Substitutions in a minibinder against a DUF1054 family protein

The target is a DUF1054 family protein from Bacillales, or possibly one domain of it: MKYTFTKEDFDVFTHDTLEKTMSELKKHARVKLENLGEYFSDYLTEMTDDTHFTHVAQHARRKVNPPIDSWVAFSTNKRGYKMLPHFQIGLFKDHAFCQYGIIYEAPSKAYMADRLINQIDDILNLGDGYFITKII

The starting binder has 88 residues: EPPMVVNLTKVSGGAVRTNTLVLDPIAENRYELVFVHRGRRYAFIVDDEGDVLRVTIRDQDGNDAHYTFRLIDRDDDRGTLTYEKEPN

The site includes a target strand, Y130 to I135, which pairs with binder strands 1 and 7. Around it lie the target's helical residues from K109 to L126 and a loop carrying R61 and R62. All structures and binding effects here are predictions from computer-built interfaces, not measurements. Each round alters the parent sequence, meaning the best design so far.

Round 1 makes F44L in binder strand 4, where phenylalanine grazes target I123. The substitution is predicted to be deleterious and is dropped. The variant has no reliable modelled placement, and so faint a contact does not explain the loss.

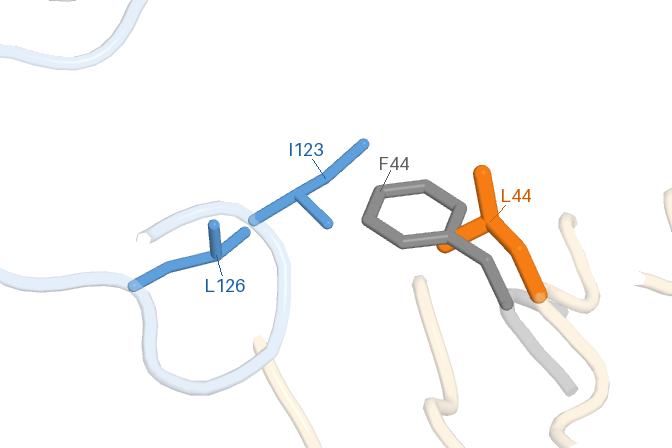
F44L near target I123 and L126, with the old side chain gray, the new one orange and target residues blue. These views use one predicted model apiece and draw its polar contacts as dashes; the text counts only contacts that most of the models share.

Round 2 combines L8S+N19Y+E84I. L8 rests on target I123, Y130 and I132, N19 hydrogen-bonds to the target backbone at N118 and Q119, and E84 lies against target F131. The variant is expected to be a weaker binder and is discarded. Its placement is uncertain. Serine may leave a hydrophobic patch uncovered, but the three effects cannot be separated.

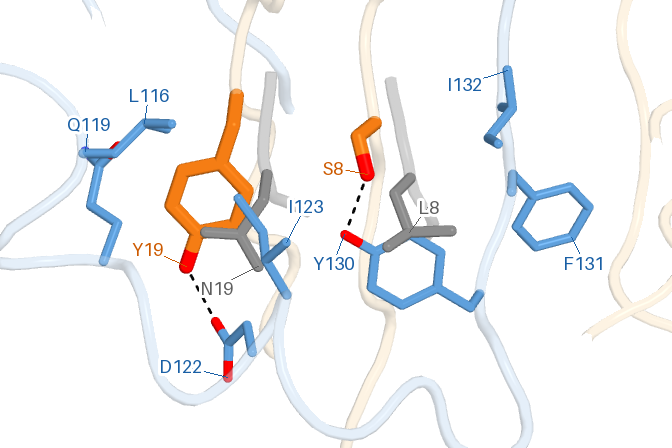
L8S+N19Y with target Q119, I123, Y130 and I132.

Round 3 tries F69Y+D73R+Y83F. F69 contacts target L126 and Y130 to I132, D73 forms a salt bridge with target R62, and Y83 pairs with target I132. The set is predicted to be deleterious, so the parent sequence stays. No dependable complex emerges. Repulsion from target R62, or burial of the new hydroxyl, could contribute.

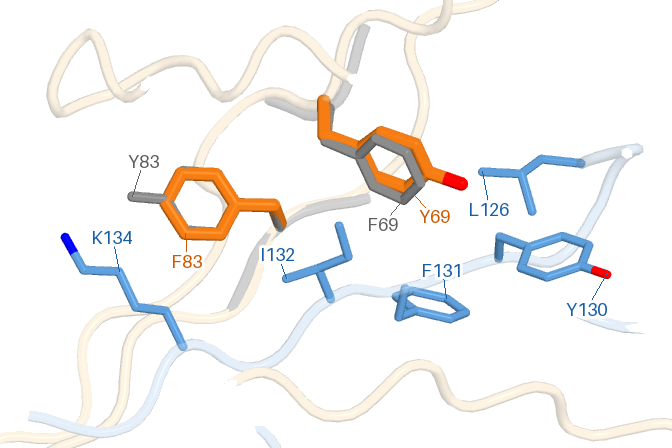
F69Y+Y83F overlaid on the parent's pose, near target L126, Y130 and I132.

Round 4 makes E84Q at the strand 7 contact with target F131. It is predicted to be neutral and is not kept. Glutamine preserves the packing, suggesting that the negative charge is dispensable.

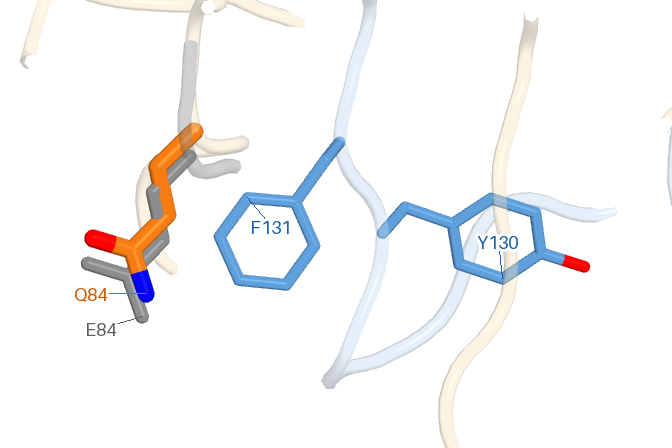
E84Q beside target Y130 and F131.

Round 5 brings V11T+V22L+D77E. V11 sits against target H95 and F131, V22 brushes target M112, and D77 hydrogen-bonds to the target backbone from H59 to R61. The combination is predicted to be neutral and is set aside. T11 adds a hydrogen bond to the backbone of target G129, L22 finds no lasting partner, and the longer E77 shifts toward target A57 and Q58. These effects may be small or may cancel.

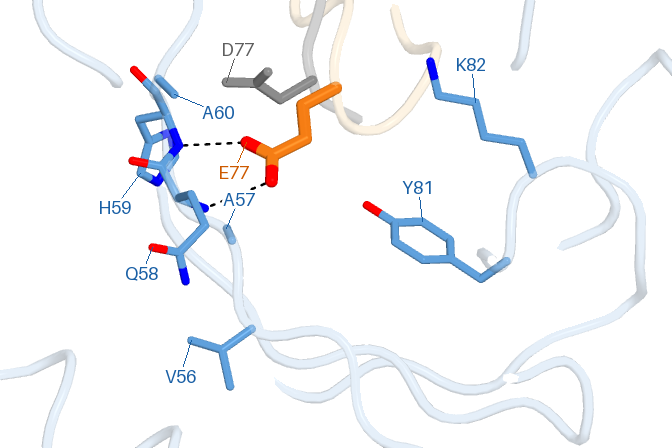
D77E alongside target A57, Q58, H59 and A60.

Round 6 tests N19D+Y67A+E84R. N19, in strand 2, touches target N118, Q119 and I123, Y67 meets target L126, and E84 meets target F131. Together they are predicted to be beneficial, and the variant becomes the parent sequence. D19 forms a salt bridge with target R115 and hydrogen-bonds to target Q119. A67 only skims target I123, while R84 stays on target F131. The new charge pair is a plausible reason, but removing the bulky tyrosine may also let the helical face settle differently, and no single substitution can be credited.

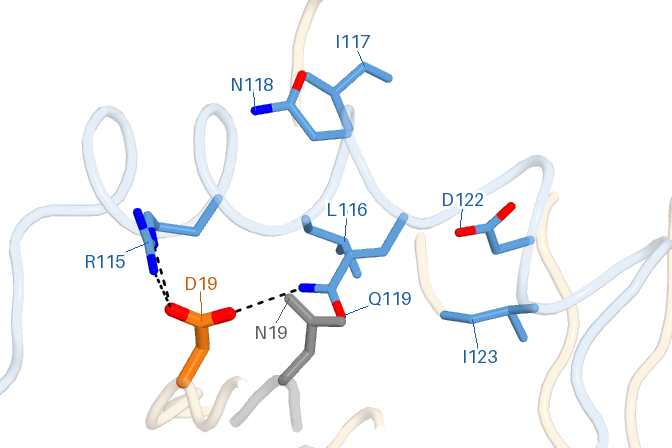
N19D among target R115, N118, Q119 and I123.

Round 7 makes V5Q in strand 1, where valine meets target I135 through both packing and backbone pairing. The variant is expected to be a much stronger binder and becomes the parent sequence. Q5 keeps those contacts, reaches target I103 and hydrogen-bonds to the backbone of target G101. Binder N7 also gains a hydrogen bond to target Q99. Glutamine probably helps by carrying an amide to a backbone group that short, nonpolar valine cannot satisfy.

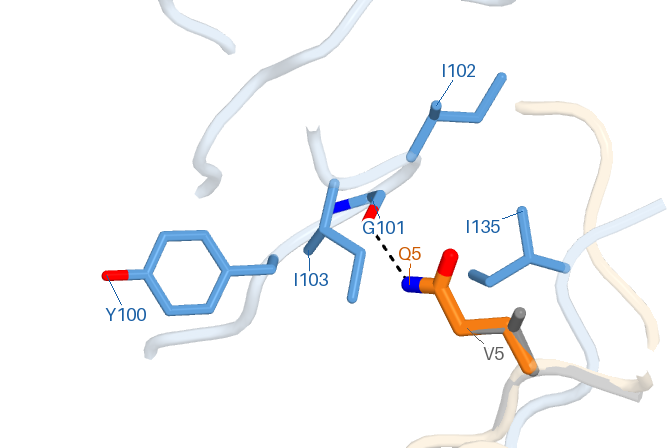
V5Q with target G101, I103 and I135.

Round 8 combines R17E+F69D+D77F. R17 contacts target R115 and Q119, F69 nestles among target I123 and Y130 to I132, and D77 forms a salt bridge with target R61. The set is predicted to be strongly deleterious and is dropped. No trustworthy placement results. Putting aspartate in a hydrophobic cluster is a likely cost, though the other substitutions may contribute.

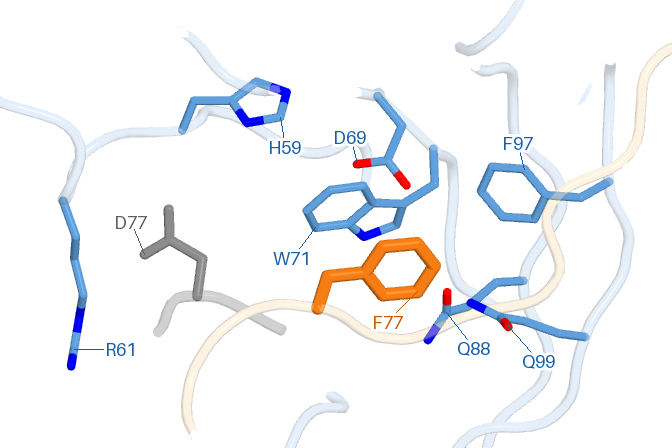
D77F overlaid on the parent's pose, near target H59, R61 and W71.

Round 9 tries V11L+V55F+R78F. V11 touches target H95 and F131, V55 just reaches target I132, and R78 forms a salt bridge with target D69 while lying against target W71 and Q88. This variant is expected to be a much weaker binder and is discarded. Its contacts are uncertain, so the lost charge pair and crowding by larger side chains remain possibilities only.

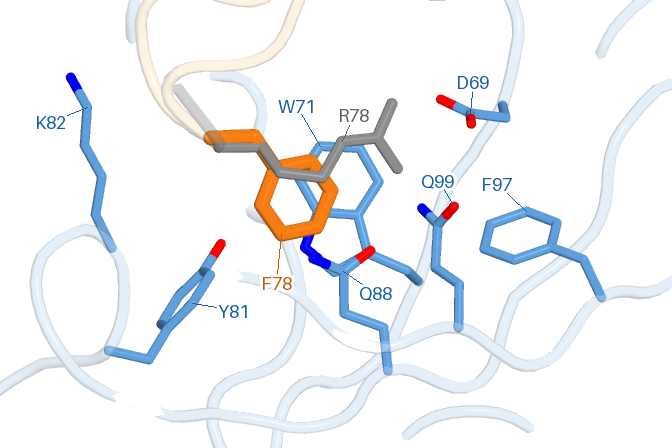
R78F overlaid on the parent's pose, near target D69, W71 and Q88.

Round 10 makes T80Y in strand 7, where threonine rests on target T133. It is predicted to be deleterious and is not kept. Tyrosine adds a hydrogen bond to target Q88 and packing with target I135, but binder D75 loses target R62 and W71, and binder V6 loses target K134. The large ring may gain its contacts at the expense of others.

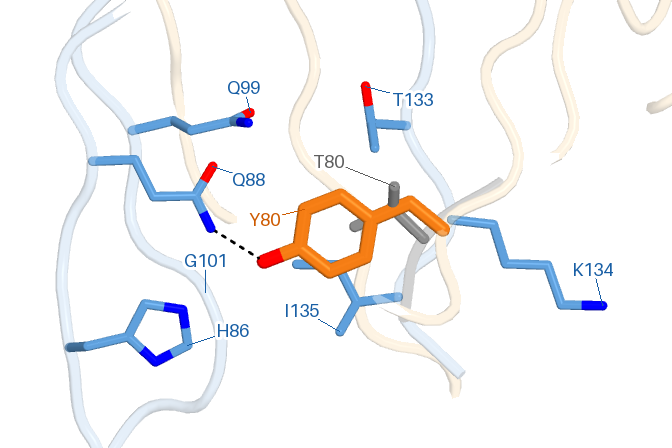
T80Y with target Q88, T133 and I135.

Round 11 tests K10E in strand 1. The lysine forms a salt bridge with target D122 and lies along target Y130. The substitution is predicted to be strongly deleterious, so the parent sequence stands. The variant cannot be placed reliably, but repulsion between glutamate and target D122 is a reasonable explanation.

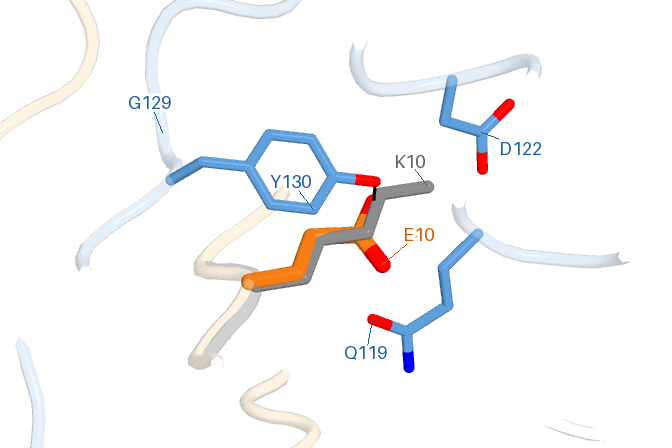
K10E beside target D122 and Y130.

Round 12 makes K85A in strand 7, where lysine contacts target I123 and Y130. It is predicted to be neutral and is left behind. Alanine gives up target I123, touches target G127 and keeps the backbone pairing with target Y130, which may matter more than the long side chain.

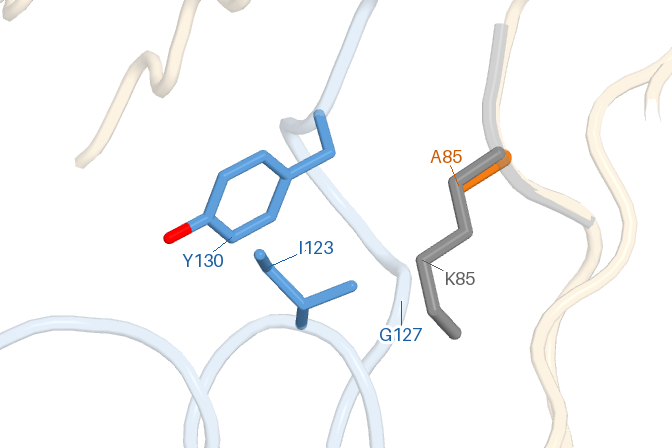
K85A with target I123, G127 and Y130.

Round 13 makes Q5W, replacing the glutamine that touches target G101, I103 and I135. The variant is expected to be a much weaker binder and is rejected. Tryptophan retains target I135 and meets target A106, but loses the other two contacts, and binder K10 and D77 lose their salt bridges. Bulk seems a poor replacement for a well-placed amide.

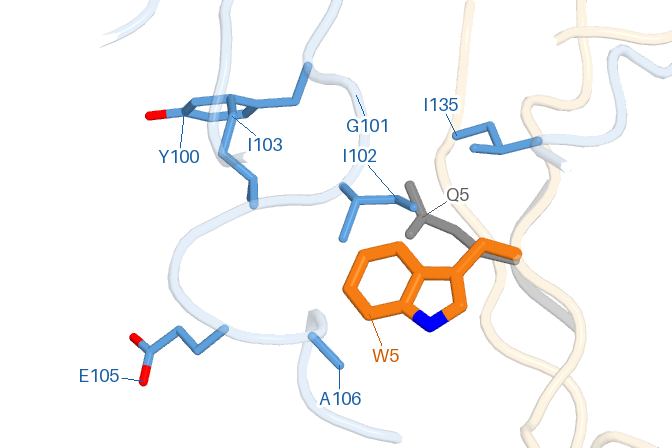
Q5W among target G101, I103, A106 and I135.

Round 14 tries L81V in strand 7, where leucine pairs with the backbone of target K134 and lies against that residue and target I136. The change is predicted to be neutral and is not adopted. Valine keeps these contacts, so a smaller hydrophobic residue appears sufficient.

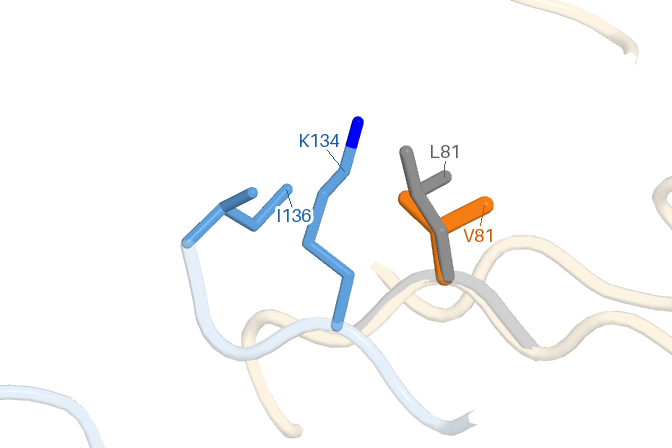
L81V beside target K134 and I136.

Round 15 makes V22S in strand 2, where valine now rests against target A106. It is predicted to be strongly deleterious and is dropped. Serine only grazes target A106 and M112, while binder Q5 and N7 lose hydrogen bonds to target G101 and Q99. A nonpolar residue here may support the surrounding interface. The direct contact is unlikely to be the whole reason, since leucine lacked one in the neutral round 5 combination.

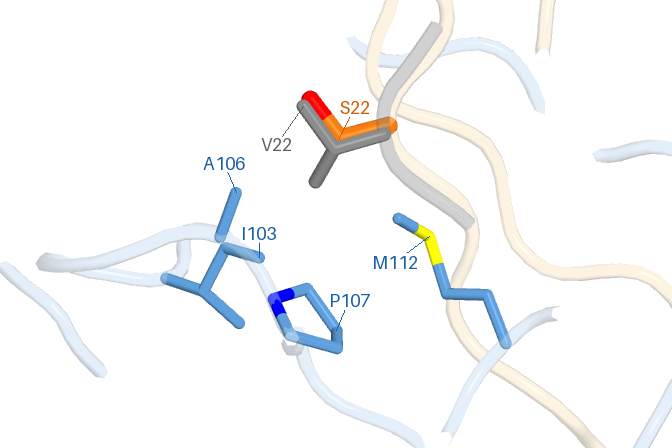
V22S near target A106 and M112.

Round 16 tests K10L at the lysine contacting target D122 and Y130. It is predicted to be neutral, and lysine stays. Leucine keeps the packing on target Y130 without the salt bridge. This suggests that K10E suffers from introducing a negative charge more than from losing a positive one.

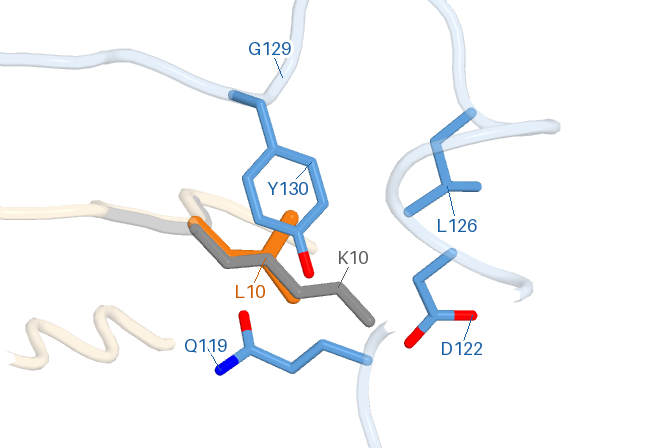
K10L with target D122 and Y130.

Round 17 makes F35L in strand 3, where the ring covers target A113, L116, I117 and I120. The substitution is predicted to be neutral and is not carried forward. Leucine reaches only target A113 and L116, so partial hydrophobic coverage seems enough.

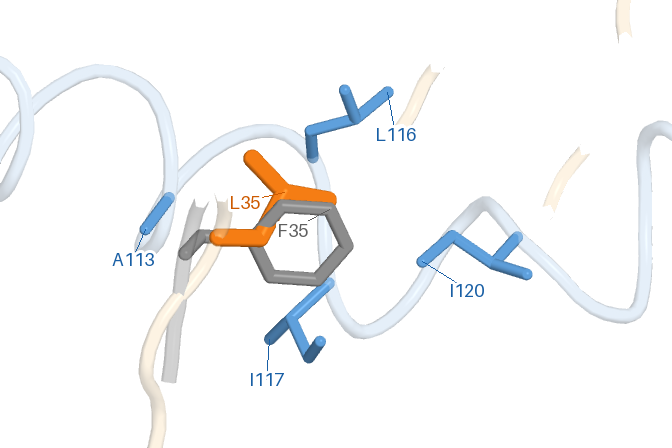
F35L against target A113, L116, I117 and I120.

The best design carries V5Q+N19D+Y67A+E84R, has a confidently modelled interface and is expected to be a much stronger binder than the start: EPPMQVNLTKVSGGAVRTDTLVLDPIAENRYELVFVHRGRRYAFIVDDEGDVLRVTIRDQDGNDAHATFRLIDRDDDRGTLTYRKEPN

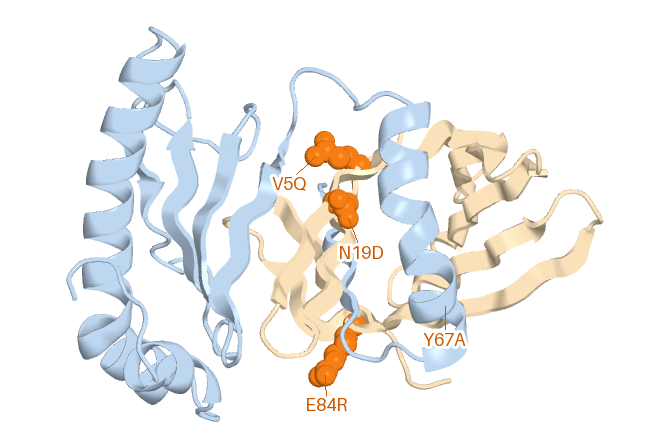
The final complex, with the target pale blue, the binder pale orange and the side chains of V5Q+N19D+Y67A+E84R as orange spheres.

The predictions favor a binder whose strands 1 and 7 pair with the target backbone from G129 to I136, with hydrophobic binder residues such as L8 and F69 covering target Y130 and I132. The clearest gain is glutamine at binder position 5, reaching the backbone of target G101. Aspartate at 19, facing target R115, is favored together with alanine at 67 and arginine at 84. Binder position 22 appears to need a nonpolar side chain, whereas 35, 81 and 85 tolerate smaller ones and 10 accepts lysine or leucine.

On the binder, the predictions argue against glutamate at 10, serine at 22 and large aromatics at 5 or 80. They also favor keeping F69 and the charged residues D73, D77 and R78, which pair with target R62, R61 and D69 respectively, although that evidence comes only from combined substitutions.